# Side-chain replacements in a minibinder designed against ribonuclease P protein component 2

The target was ribonuclease P protein component 2 from Haloarcula marismortui.

Target sequence: MKHLPKHLRPRWRYLAVGIETWPNASFGRRAFQREVWYAAQNLLGDTGSAETDMTVLQFHDYDGTAEAIVRTRRGQTNPARAALTCLDSVDDDDVRVRVRGISGTVRACEEKYIRGPPEFTEQRHVVFENADRSATVRPPRYDVETASDGAFVGATALDFR

Starting binder sequence: DEELAKYLELMFEKAEKAIKEAREYIKKIREKGSATKEDIIELIVNIDIVDFSLEEALRALKKAAQ

Computed backbone of the complex, before any changes:
Amino acid sequence: MKHLPKHLRPRWRYLAVGIETWPNASFGRRAFQREVWYAAQNLLGDTGSAETDMTVLQFHDYDGTAEAIVRTRRGQTNPARAALTCLDSVDDDDVRVRVRGISGTVRACEEKYIRGPPEFTEQRHVVFENADRSATVRPPRYDVETASDGAFVGATALDFR
Amino acid sequence: DEELAKYLELMFEKAEKAIKEAREYIKKIREKGSATKEDIIELIVNIDIVDFSLEEALRALKKAAQ
């Protein structure tokens, strides 16, 4: 939808988030939501946090990695992205959070930026050091093909800002 | 491979745009002598865009190298 009147434009944006954790980290959607609110409040203050209205709609834990969809208000994607980038722990488990993309619907966000469980859970440092001995390690999935056509154009032009 | 080249070009274009925007905010900070919260937020956003774009390029290259 290229040109809608302002009152018909979606009020929400959805940020797809990749999360790197330690393999034995254990937290779920509620703990992540709490830390998202804390990060937003710490960076933006009470008023700024309220304006973003950041809500974790989906959280998928894959042991060592996770992904989520976070909702924020239209026009608040920059502060929301900044808050997520500043988030560095959940319940004392260190995390690294990256925003993969932003979409106007949950469905588009899922299709473009949610990757699902990895084929294998790799112990990357062990696999790298023991490459000569490993026999069952699968390569990482190549996601460029699945997301390259529509997602890249849409994500670049419409979903960032 | 043409599809890989197109993807890499897109990722580097995103990174270049974000770096350029970040440098404009740095210029503003130097002119003002201080950084506002908005300046910091915009710098963080642009740095995250660069980080994502380069990580995607690297992921694609690692897969191609296999």

All structures and binding effects described here were computed, not measured.

## Round 1: Tyr7Phe and Asp51Trp

With the binder replacements Tyr7Phe and Asp51Trp, predicted binding suffered. Asp51, on the second helix, had formed salt bridges with target Arg96 and Arg98, whereas tryptophan only rested against them. Position 7, on the first helix, lost a marginal contact. Lost charge pairing was the likelier cause, although the replacements were not separated. The starting design remained the incumbent.

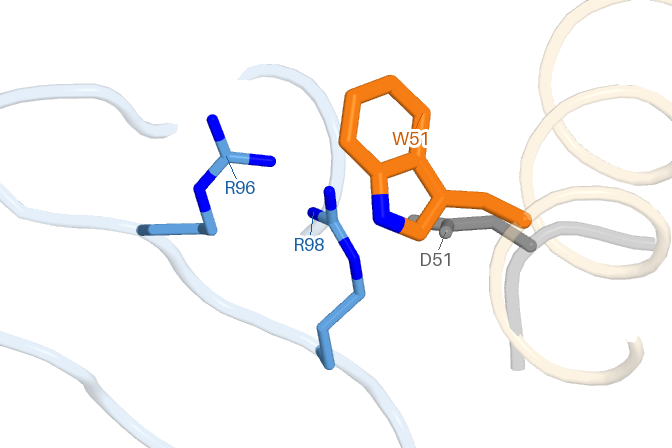
Asp51Trp beside target Arg96 and Arg98, with the old side chain gray, the new one orange and target residues blue. Here and below, any dashes link polar atoms that lie close in one sampled model; some don't hold up in repeat predictions, and the text doesn't count them.

## Round 2: Asp48Glu

Asp48Glu seemed to diminish predicted affinity and was dropped. Asp48, on the second helix, had paired with target Arg81. Glutamate preserved the charge but added a methylene, which perhaps fitted poorly; the complex could not be modelled reliably enough to tell.

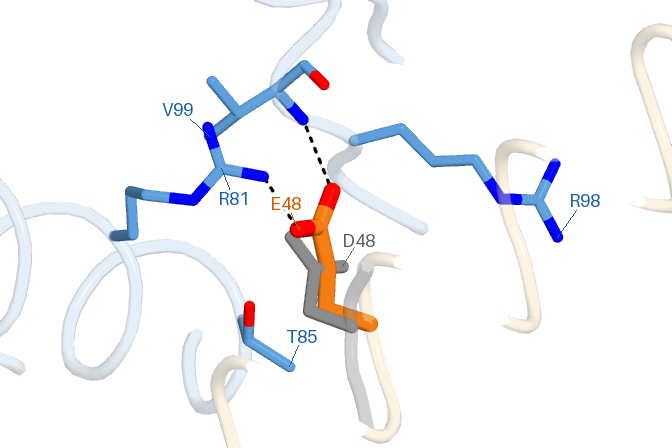
Asp48Glu with target Arg81, Thr85, Arg98 and Val99.

## Round 3: Phe12Ile and Phe52Asn

For Phe12Ile with Phe52Asn, the computed effect was strongly favorable for binding. Position 12 had no stable target contact before or after. Phe52 had lain against target Arg100; asparagine kept that contact and added a hydrogen bond to the Arg100 backbone, suggesting that an amide suited this exposed strand. As the binder shifted, its Asp48 bonded to the backbone of target Val99, and its Glu55 paired with target Arg115. Both replacements entered the incumbent.

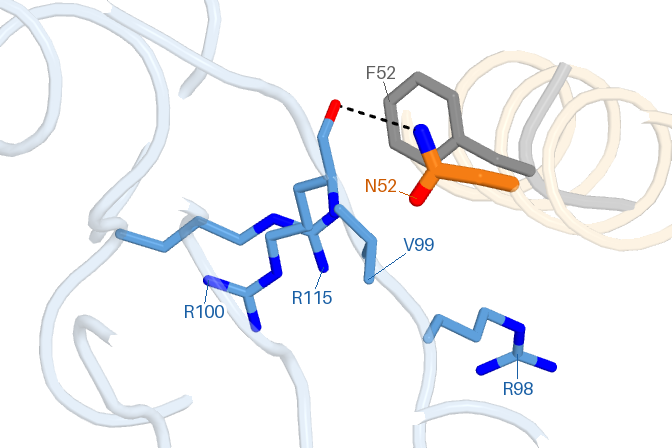
Phe52Asn with target Arg98, Val99, Arg100 and Arg115.

## Round 4: Glu55Tyr

In the case of Glu55Tyr, predicted binding was essentially unaffected. Both side chains at this second-helix position leaned on target Arg98, but tyrosine exchanged a salt bridge with target Arg115 for a hydrogen bond to target Glu20. Gains and losses apparently balanced, and the incumbent stood.

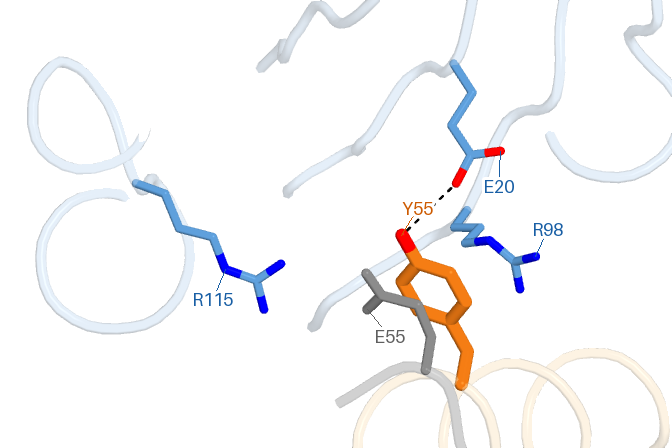
Glu55Tyr with target Glu20, Arg98 and Arg115.

## Round 5: Asn52Phe

Asn52Phe appeared to weaken modelled affinity. Phenylalanine still touched target Arg100, but its ring could not hydrogen-bond to the backbone there. Because binder Ile12 stayed in place, this reversal isolated position 52 and supported asparagine as a contributor to the earlier gain. Asn52 was retained.

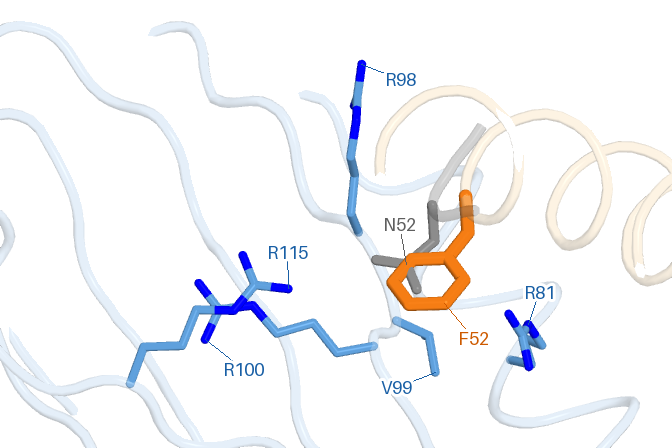
Asn52Phe with target Arg81, Arg98, Val99, Arg100 and Arg115.

## Round 6: Lys17Glu, Glu55Gln and Gln66Asn

The predicted effect of Lys17Glu, Glu55Gln and Gln66Asn was strongly unfavorable for binding. Neutral Gln55 gave up the salt bridge to target Arg115 and bonded to target Arg141 and Thr156, while binder Asp48 and Asn52 lost their bonds to the target backbone. Neither Glu17 nor Asn66 steadily engaged the target. Tyrosine had shed the same salt bridge harmlessly, so that loss alone was a poor explanation. None was kept.

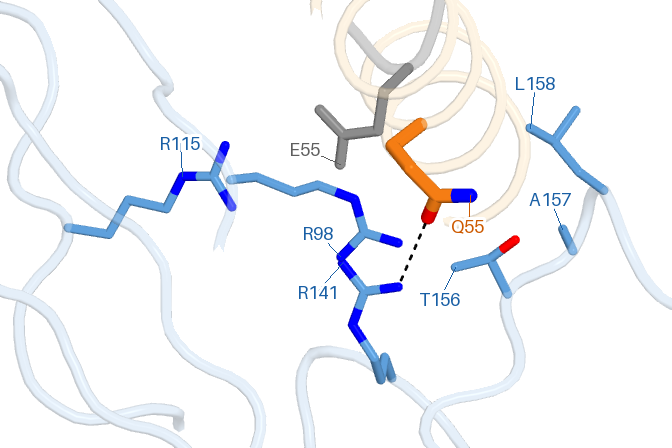
Glu55Gln with target Arg98, Arg115, Arg141 and Thr156.

## Round 7: Asp48Ala, Ile49Lys and Glu55Tyr

With Asp48Ala, Ile49Lys and Glu55Tyr, predicted binding improved, and all three joined the incumbent. Ala48 stayed against target Thr85 but surrendered aspartate's links to target Arg81 and Val99. Lys49, like isoleucine, lay along Arg81, and Tyr55 again bonded to target Glu20. Binder Asn52 lost its backbone hydrogen bond. The contacts did not readily explain the gain; since Glu55Tyr alone had been neutral, it probably required one or both accompanying replacements.

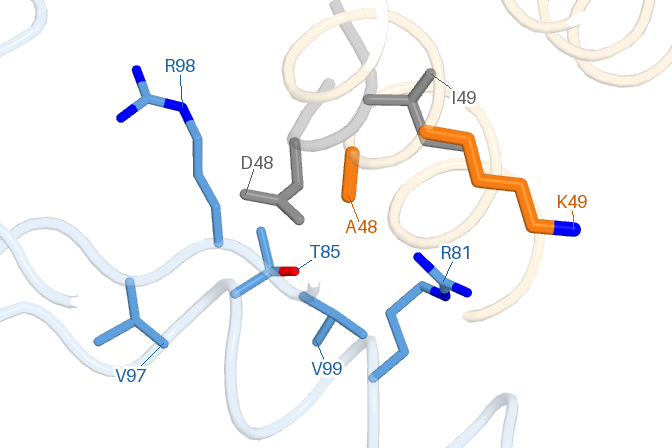
Asp48Ala and Ile49Lys with target Arg81, Thr85, Val97, Arg98 and Val99.

## Round 8: Asn52Gln

Asn52Gln seemed to leave computed affinity intact. Asn52 by now only grazed the target strand, and the longer glutamine reached far enough to settle against its Val99 and Arg100. Closer contact brought no evident advantage, so asparagine stayed.

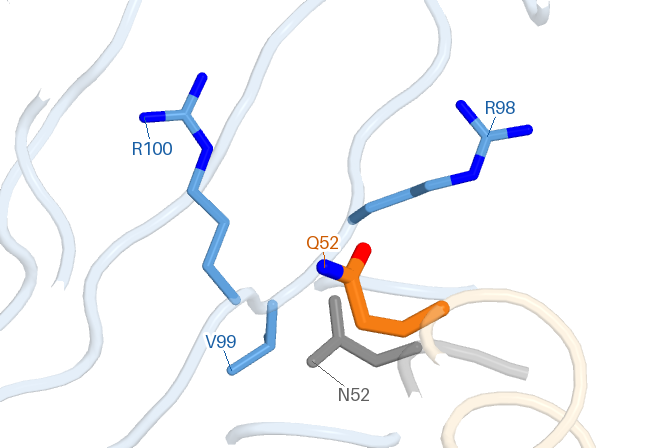
Asn52Gln with target Arg98, Val99 and Arg100.

## Round 9: Lys37Gly, Asn52Tyr and Arg59Glu

For Lys37Gly, Asn52Tyr and Arg59Glu, the modelled effect on binding was neutral. The pose shifted: Lys37's bond to the backbone of target Leu43 gave way to one from the glycine backbone to target Asp159. Tyr52 met target Arg98 and Arg100 and bonded to Arg115. Glu59 removed a like-charge approach to that arginine but found no steady partner. These changes may have offset one another, and none was adopted.

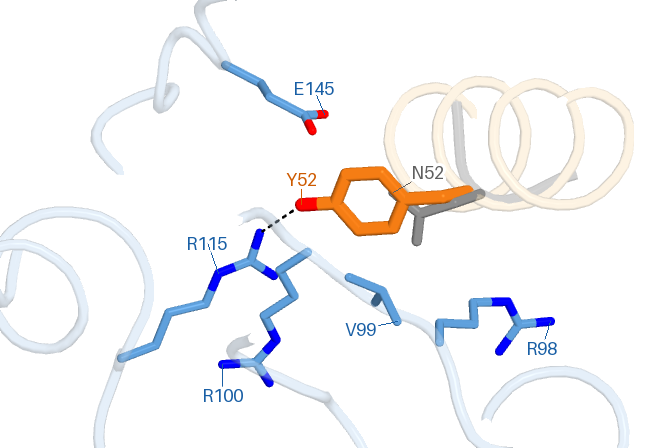
Asn52Tyr with target Arg98, Arg100 and Arg115, the old binder overlaid on the new pose.

## Round 10: Asn52Trp and Glu56Trp

With Asn52Trp and Glu56Trp, predicted binding suffered severely, and the pair was discarded. No reliable pose emerged, leaving the new contacts unknown. Removing the acid that paired with target Arg115, or crowding two indoles onto adjacent helical turns, could have been responsible.

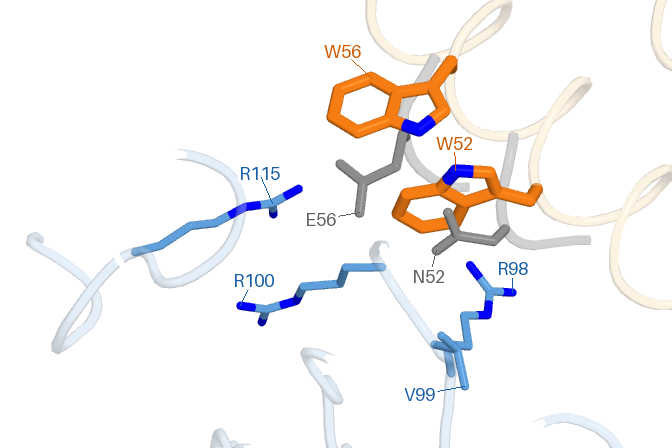
Asn52Trp and Glu56Trp with target Arg98, Val99, Arg100 and Arg115.

## Round 11: Val45Ala

Val45Ala seemed to enhance predicted affinity slightly and was carried forward. Valine had touched Asn78 and Arg81 on a target helix; alanine reached only Asn78. The smaller side chain perhaps let the helices settle together, since binder Ile41, Ile44 and Ala48 gained contacts with target Pro79, Cys86 and Arg81, respectively.

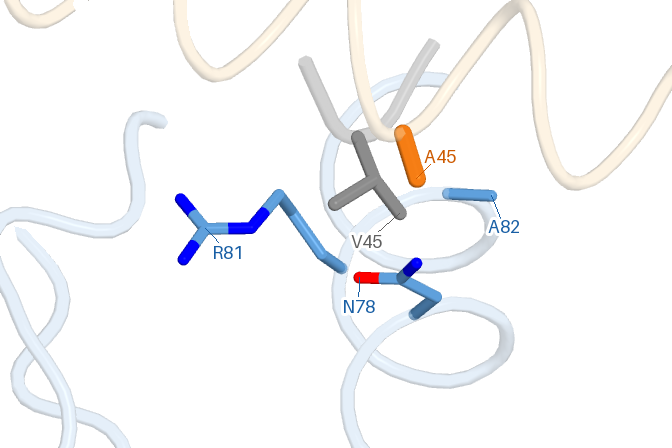
Val45Ala with target Asn78, Arg81 and Ala82.

## Round 12: Tyr7His and Ala45Val

The computed effect of Tyr7His with Ala45Val was neutral for binding. Position 7 had no lasting target contact in either form. Valine regained target Arg81, while binder Ile41 lost target Leu43 and Pro79. The result suggested that alanine's advantage was narrow, but the incumbent was kept.

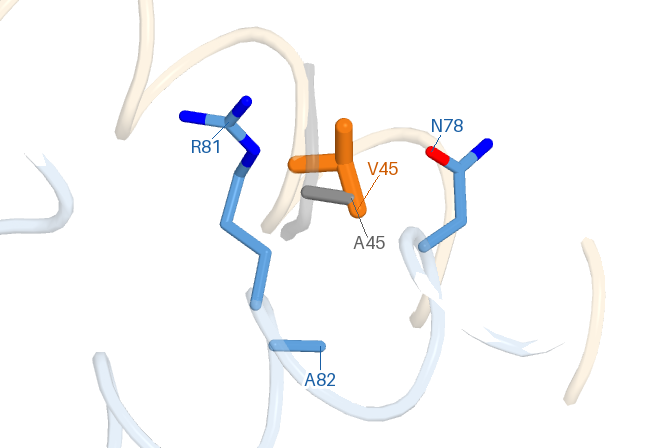
Ala45Val with target Asn78, Arg81 and Ala82.

## Round 13: Tyr7His, Glu16Arg and Glu56Asn

After Tyr7His, Glu16Arg and Glu56Asn, modelled binding worsened, and the set was rejected. Neither first-helix position held a steady target contact. Asn56 reduced the salt bridge with target Arg115 to a hydrogen bond, and binder Asp51 and Tyr55 lost their links to target Arg96 and Glu20, respectively. Weaker charge complementarity was a plausible cause, though no replacement was isolated.

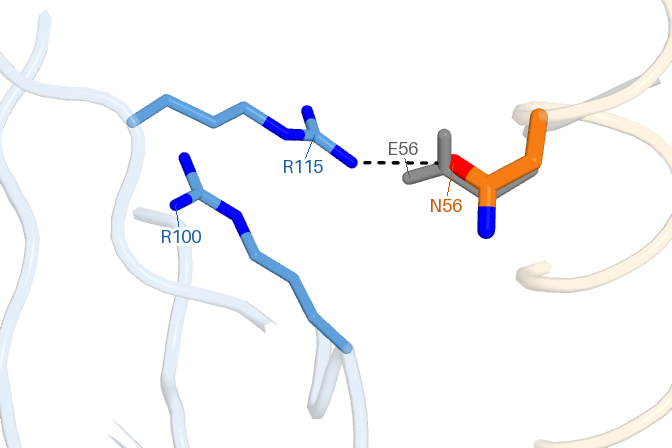
Glu56Asn with target Arg100 and Arg115.

## Round 14: Tyr7Trp, Lys37Met and Ala60Ile

Tyr7Trp, Lys37Met and Ala60Ile appeared to leave predicted affinity unchanged. From previously unengaged positions, Trp7 bonded to the backbone of target Thr156 and Asp159, and Ile60 met target Ala155. Met37 forfeited lysine's bond to the backbone of target Leu44. The new contacts near the target's C terminus either added little or offset that loss, and the incumbent stood.

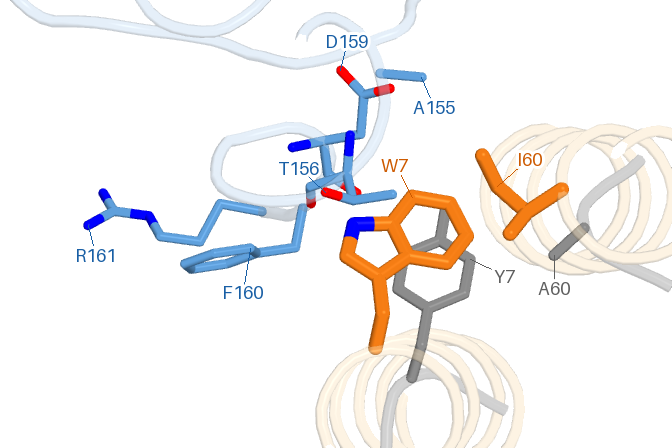
Tyr7Trp and Ala60Ile with target Ala155, Thr156, Asp159 and Phe160.

## Round 15: Tyr7Met

For Tyr7Met, the predicted effect on binding was neutral. Neither side chain held on to the target, consistent with a position outside the main interface. Tyrosine was retained.

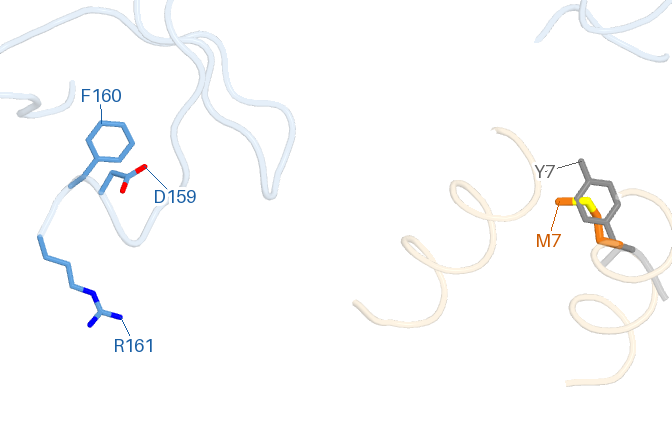
Tyr7Met with target Asp159, Phe160 and Arg161.

## Round 16: Tyr7Asp and Lys37Leu

As for Tyr7Asp with Lys37Leu, computed binding was about the same. Asp7 remained unengaged, and Leu37 merely brushed target Leu43 and Leu44. Lysine's hydrogen bond to the target backbone again looked dispensable. Neither replacement was kept.

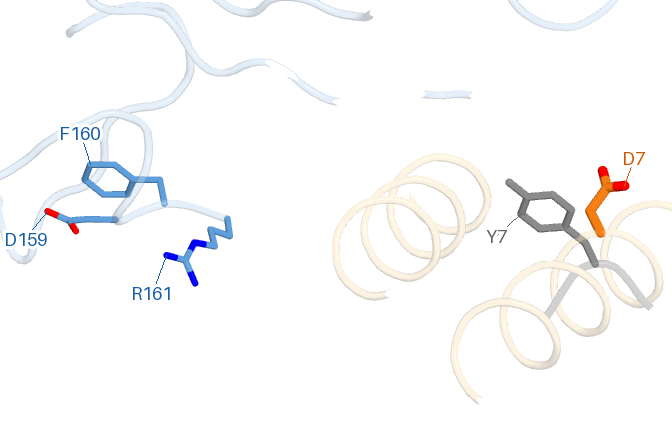
Tyr7Asp with target Asp159, Phe160 and Arg161.

## Round 17: Tyr7Val, Lys37His and Ala45Tyr

Tyr7Val, Lys37His and Ala45Tyr seemed to diminish modelled affinity sharply. Val7 made no steady contact, and His37 bonded to the backbone of target Leu43 instead of Leu44. Tyr45 lay against target Asn78 and Arg81 and hydrogen-bonded to Asn78, while binder Glu42 lost its hold on that asparagine. Given the earlier tolerance at positions 7 and 37, bulk at 45 was the likeliest, though unproven, cause. The incumbent stayed.

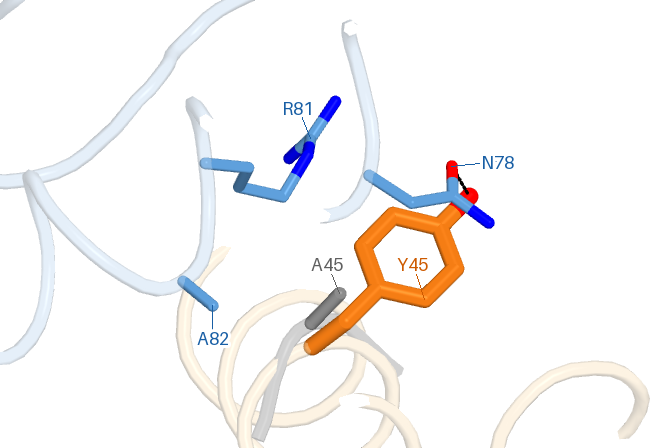
Ala45Tyr with target Asn78, Arg81 and Ala82.

## Round 18: Asp51Tyr, Asn52Tyr and Arg59Tyr

The predicted effect of Asp51Tyr, Asn52Tyr and Arg59Tyr was strongly unfavorable for binding, and none was adopted. Tyr51 traded the salt bridges with target Arg96 and Arg98 for a bond to the backbone of target Phe160. Tyr52 bonded to target Thr85 and Val97, Tyr59 met target Phe120, and binder Ile41 and Ile44 lost some packing. As in round 1, removing the Asp51 charge plausibly contributed.

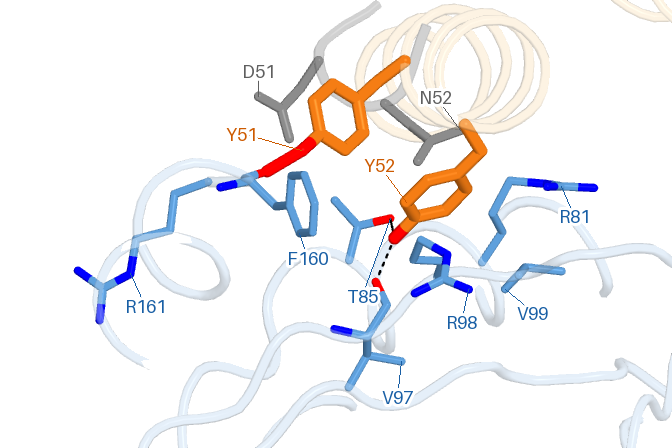
Asn52Tyr and Asp51Tyr with target Thr85, Val97, Arg98, Val99 and Phe160.

## The final design and the target's preferences

The best design was that of round 11, carrying Phe12Ile, Val45Ala, Asp48Ala, Ile49Lys, Phe52Asn and Glu55Tyr. It was predicted to bind far better than the starting design, with a confidently modelled interface.

Final binder sequence: DEELAKYLELMIEKAEKAIKEAREYIKKIREKGSATKEDIIELIANIAKVDNSLYEALRALKKAAQ

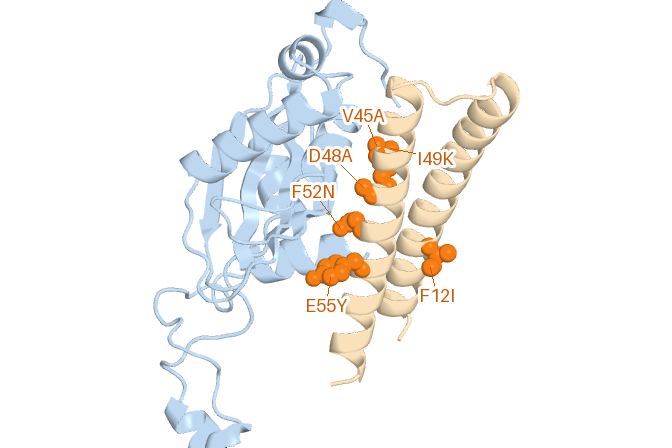
The final complex, with the target pale blue, the binder pale orange and side chains that differ from the start as orange spheres.

The predictions favored an interface carried by the binder's second helix. Toward one end, nonpolar Ile41 and Ile44 covered target Leu43, Leu44, Pro79, Ala82, Thr85 and Cys86, while binder Glu42 and Lys49 hydrogen-bonded to target Asn78. Small side chains suited binder positions 45 and 48, facing a target helix, although alanine's advantage was slight at 45 and never isolated at 48.

Farther along, the models favored acids at binder positions 51 and 56, opposite target Arg96, Arg98 and Arg115. Position 52 was well served by asparagine or glutamine, and position 55 by tyrosine or, earlier, glutamate. Binder positions 7 and 37 tolerated varied chemistry.

The predictions argued against removing either acid at 51 or 56 and against tyrosine at 45, each tested only alongside other replacements, and against glutamate at 48 or phenylalanine at 52, each tested alone. Extra contacts near the target's C terminus brought no net predicted gain.